# Designing a minibinder against phosphoglycolate phosphatase

The target is phosphoglycolate phosphatase from a Flavobacteriales bacterium.

Target sequence: MKNHFVLFDLDGTITDSSEGIINSILYALKKMGKEESDFSRLRSYVGPSLKTTFQNHYFPLEEDSNKAIAYYREYYAKKGIYENRLYSGIYDVLKEIKGNGGIIALATAKPTYFAKIILKHFEIMGCFDVVVGSHLRGTRTQKDEIIFEVLDQLGFPDSREVFMVGDREYDIIGGKHHRLKTIGVNYGYGTEGELFKVRPDYIVKSPFEILDCIKLFTNQ

Starting binder sequence: MTREERDIEIDRLLLFLEILYVQGKISLSDSAEEMKAAIIKNFNLDDVSIDFVKSARRLFRRAFGGER

All structures and binding outcomes here are computed predictions, not measurements.

## Helix 1 at target Arg137 and Tyr113

The first candidate, p.Leu14Ala, shortens a leucine in the binder's helix 1 that rests against target Arg137. It ranks worse than the starting design, which remains the template, the best design so far. Ala14 makes no lasting contact, and although binder Asp11 now leans on the arginine, binder Asp7 and Asp11 lose hydrogen bonds to that target loop. The leucine probably helps hold these polar partners in register.

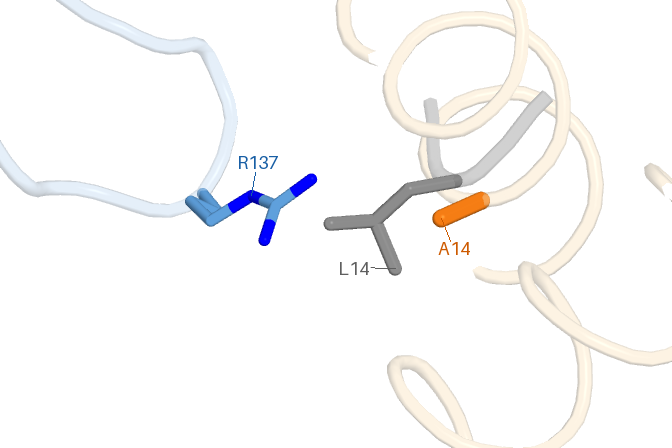
The p.Leu14Ala mutation beside target Arg137, with the old side chain gray, the new one orange and target residues blue. Only one of the repeated predictions is pictured each time, with dashes for its possible hydrogen bonds; a bond that most other predictions lack is treated as absent in the text.

Next, p.Ile8Val trims a side chain lying against target Thr112 and Tyr113. Predicted affinity is essentially unchanged, and the template keeps Ile8. Valine reaches the same residues, so the extra carbon seems to contribute little.

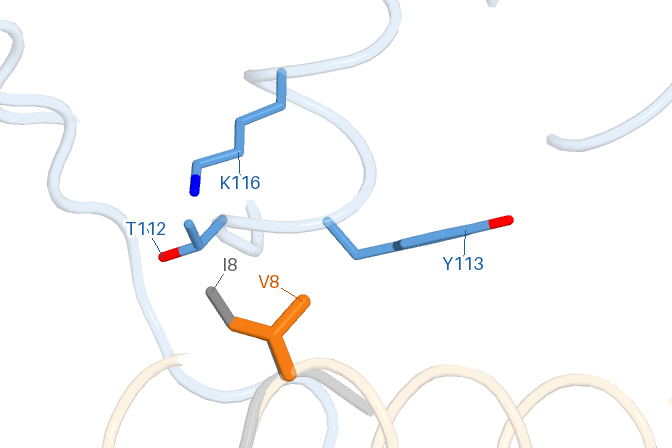
The p.Ile8Val mutation with target Thr112, Tyr113 and Lys116.

## Helix 3 at target Asn66

The p.Ala63Ile mutation enlarges a helix 3 residue whose backbone hydrogen-bonds to target Asn66. By the model, this candidate is more likely to bind, and it becomes the template. Ile63 keeps the hydrogen bond and also lays its side chain against the asparagine, which plausibly buries more surface.

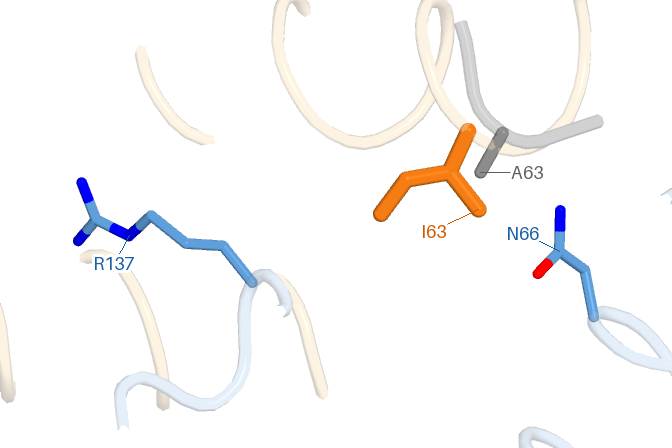
The p.Ala63Ile mutation with target Asn66 and Arg137.

## Along the binding face of helix 1

With p.Asp11Gly, the binder gives up a side chain that touches target Leu136, hydrogen-bonds to its backbone and forms a salt bridge with target Arg137. Predicted affinity falls, so Asp11 stays. Glycine only grazes the leucine, binder Leu14 loses contact with it, and binder Asp7 loses its backbone hydrogen bond to the arginine. The carboxylate appears to anchor this loop, and glycine may also loosen the helix.

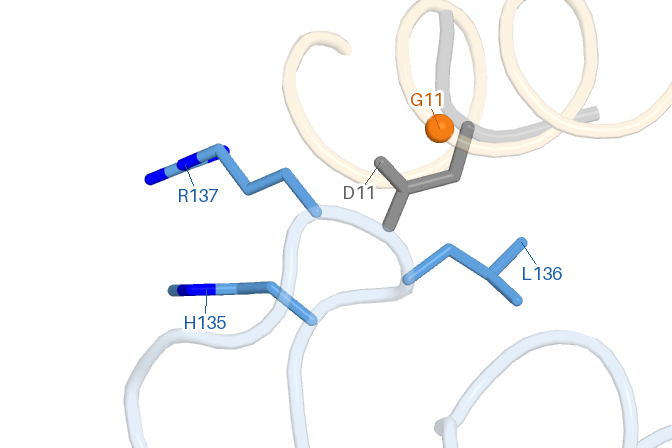
The p.Asp11Gly mutation with target His135, Leu136 and Arg137.

Further along, p.Val22Asn puts an amide where valine sits against target Ala70 and Tyr71. The candidate ranks far worse and is dropped. Asn22 holds only the tyrosine, and binder Leu14 slips off target Leu136. This patch likely prefers a nonpolar group, since an amide pays to shed water and gains no hydrogen bond here.

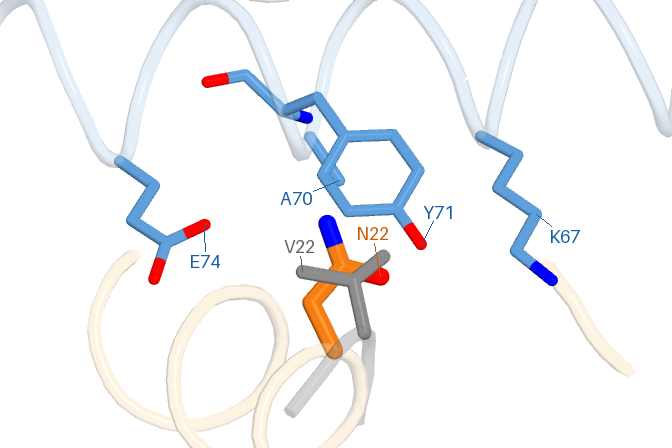
The p.Val22Asn mutation with target Lys67, Ala70, Tyr71 and Glu74.

Binder Leu15 nestles among target Arg73, Tyr113, Phe114 and Leu136, and p.Leu15Phe makes it aromatic. This is predicted to impair binding severely, and the template is unchanged. The ring meets the same neighbours, but binder Ile8 parts from target Thr112 and Tyr113, and binder Asp7 loses its backbone hydrogen bond. The added bulk may lever the helix out of position.

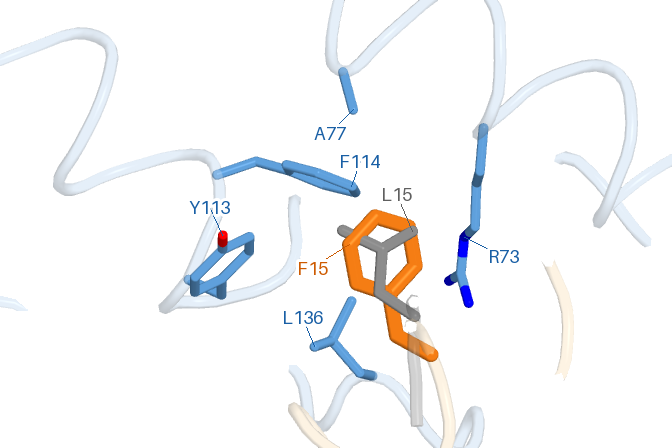
The p.Leu15Phe mutation among target Arg73, Ala77, Tyr113, Phe114 and Leu136.

Near the binder's N-terminus, p.Glu4Tyr replaces a glutamate that forms a salt bridge with target Arg140 but also lies near the like charge of target Glu149. Predicted affinity rises, and the new template carries both Tyr4 and Ile63. The tyrosine lies against target Thr112, Lys116 and Val131, hydrogen-bonding to the lysine and to the valine's backbone. The new contacts and relief of repulsion could both contribute; this candidate cannot separate them.

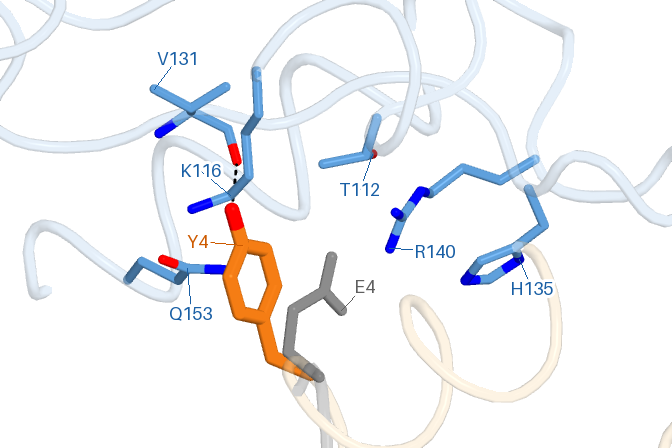
The p.Glu4Tyr mutation with target residues including Thr112, Lys116, Val131 and Arg140.

The p.Glu18Gln mutation neutralizes the binder's salt-bridge partner for target Arg73. The candidate ranks about level with the template, which retains Glu18. Glutamine hydrogen-bonds to the same arginine, and binder Ile19 now touches it too, so the charge itself seems dispensable.

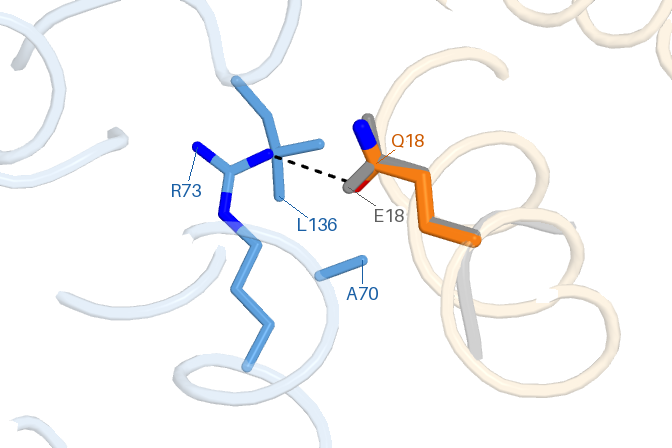
The p.Glu18Gln mutation with target Ala70, Arg73 and Leu136.

In p.Leu15His, an imidazole takes the leucine's place among target Arg73, Tyr113, Phe114 and Leu136. The model finds this candidate much less likely to bind, and Leu15 stays. Histidine loses the tyrosine contact while keeping the others. A flat, polar ring probably matches this largely nonpolar pocket poorly in both shape and chemistry.

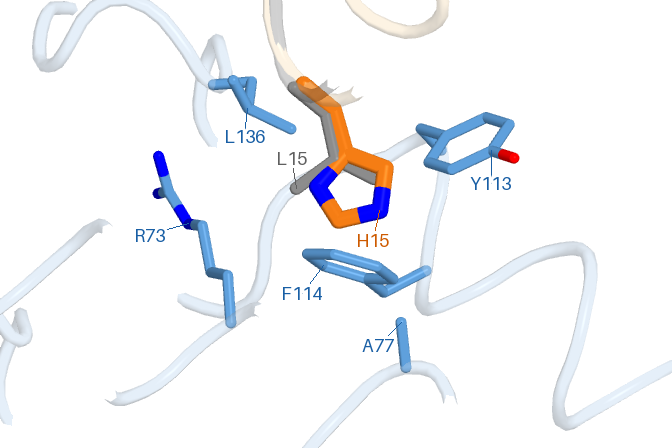
The p.Leu15His mutation among target Arg73, Ala77, Tyr113, Phe114 and Leu136.

Binder Arg12 lies against target Tyr113, and p.Arg12Tyr offers that ring an aromatic partner. Predicted affinity falls sharply, so the arginine is kept. Tyr12 preserves the contact and binder Phe64 gains one with target Ala70, but binder Tyr4 loses its hold on target Thr112 and Val131. Accommodating a rigid ring may displace the start of the helix.

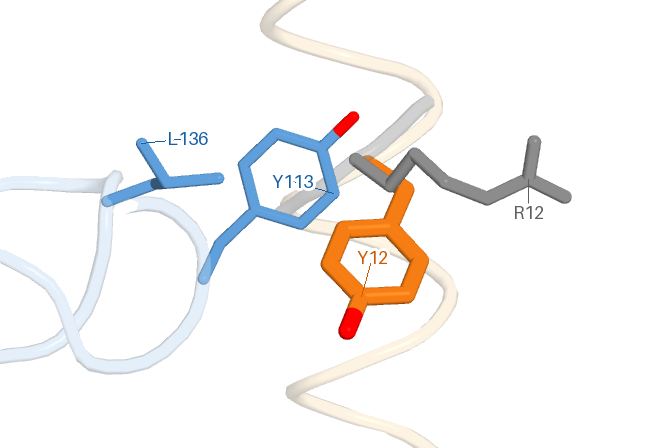
The p.Arg12Tyr mutation with target Tyr113 and Leu136.

## Around target Leu136 and Arg137

The p.Leu14Lys mutation puts a positive charge where the template's leucine touches target Leu136 and Arg137. It ranks far worse and is set aside. The model cannot place this candidate reliably, so there are no new contacts to interpret. Repulsion from the arginine is a reasonable guess, along with loss of the leucine's fit.

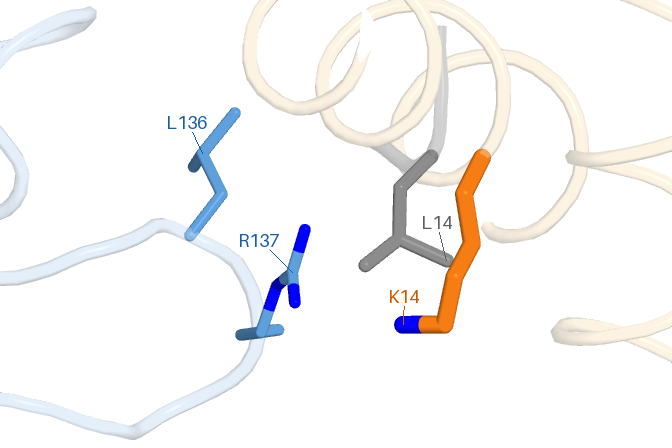
The p.Leu14Lys mutation with target Leu136 and Arg137.

With p.Leu15Met, a flexible, unbranched chain replaces the leucine held by target Arg73, Tyr113, Phe114 and Leu136. Binding is predicted to be strongly impaired, and the template stands. Methionine touches the same residues, and binder Ile19 and Phe64 gain contacts, but binder Tyr4 loses packing and binder Asp7 its backbone hydrogen bond. Taken with phenylalanine and histidine, this suggests that the pocket selects for leucine's shape and that hydrophobicity alone is not enough.

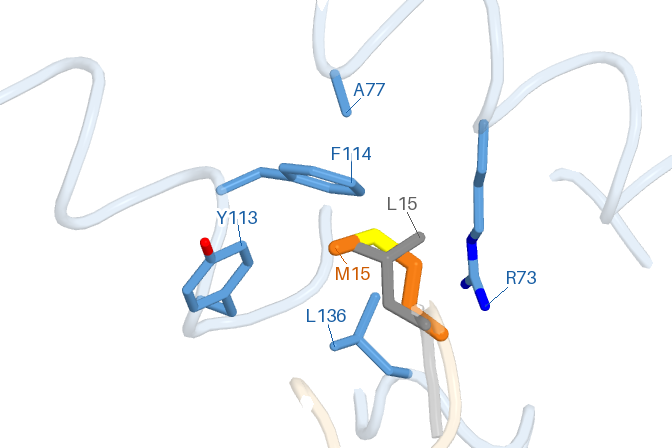
The p.Leu15Met mutation among target Arg73, Ala77, Tyr113, Phe114 and Leu136.

Next comes p.Asp11Leu. In the current template, the aspartate touches target His135 and Leu136, hydrogen-bonds to the backbone of target Leu136 and Arg137, and pairs with the arginine's charge. Predicted affinity drops steeply, and Asp11 remains. No trustworthy bound arrangement emerges, but leucine, like glycine, cannot supply the carboxylate's polar interactions, which is the likely cause.

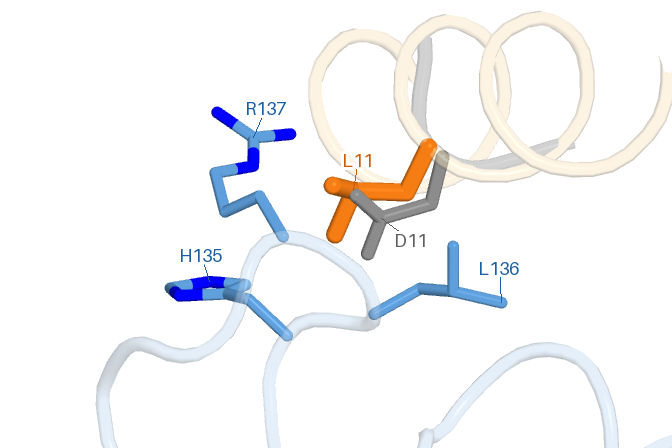
The p.Asp11Leu variant laid onto the template's pose, with target His135, Leu136 and Arg137.

From helix 3, binder Leu59 also rests on target Arg137, and p.Leu59Gln makes it polar. By the model, the candidate is about as likely to bind as the template, which keeps Leu59. Glutamine maintains the contact, although binder Asp7 loses both its hydrogen bond and its salt bridge to the arginine. Position 59 seems tolerant, and the Asp7 losses in other candidates probably do not explain their outcomes alone.

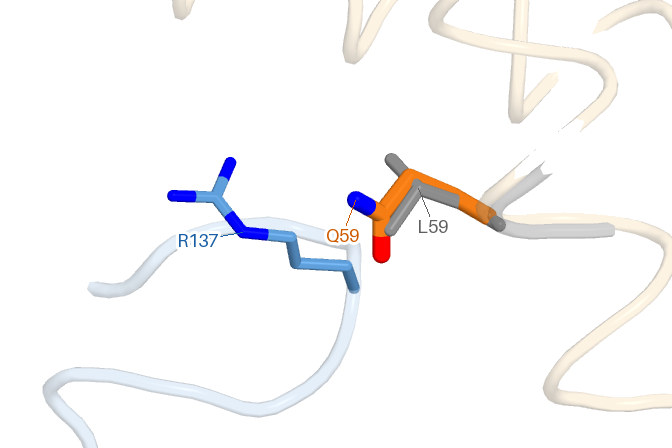
The p.Leu59Gln mutation beside target Arg137.

The p.Leu14Trp mutation sets a large indole where leucine meets target Leu136 and Arg137. This candidate ranks much worse and is not carried forward. Tryptophan keeps both contacts, yet binder Tyr4 loses packing against target Val131, binder Ile8 leaves target Tyr113, and binder Asp7 loses its backbone hydrogen bond. The ring presumably fits only by shifting the helix.

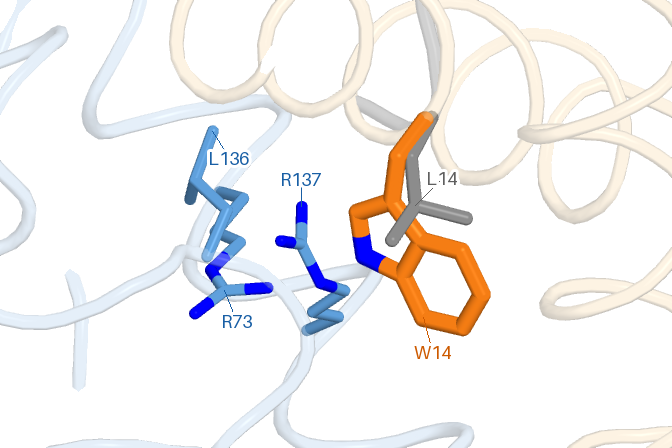
The p.Leu14Trp mutation with target Arg73, Leu136 and Arg137.

## The interface as a whole

The best design overall is p.Glu4Tyr/p.Ala63Ile. It ranks better than the starting design, and its interface is predicted with confidence.

Final binder sequence: MTRYERDIEIDRLLLFLEILYVQGKISLSDSAEEMKAAIIKNFNLDDVSIDFVKSARRLFRRIFGGER

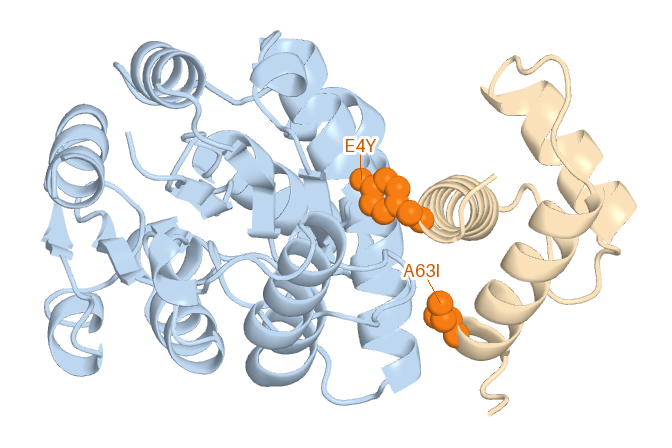
The final complex, with the target pale blue, the binder pale orange and the side chains from p.Glu4Tyr/p.Ala63Ile as orange spheres.

Against this target, the predictions favor a closely fitted helix 1. On the binder, that means Asp11 to engage the backbone and charge of the target's Leu136–Arg137 loop, a medium-sized nonpolar Leu14 beside it, and Leu15 in the pocket lined by target Arg73, Tyr113, Phe114 and Leu136. They also favor a small nonpolar binder Val22 against target Ala70 and Tyr71, and arginine over tyrosine at binder position 12.

The predicted gains lie at the edges: an aromatic side chain able to hydrogen-bond at binder position 4, and a larger aliphatic one at 63. Binder positions 8, 18 and 59 tolerate the substitutions tried, without benefit. The predictions argue against removing the binder's carboxylate at 11, shrinking, enlarging or adding positive charge at 14, reshaping 15, or making 22 polar. Even a replacement that keeps its own contacts can cost others further along the helix.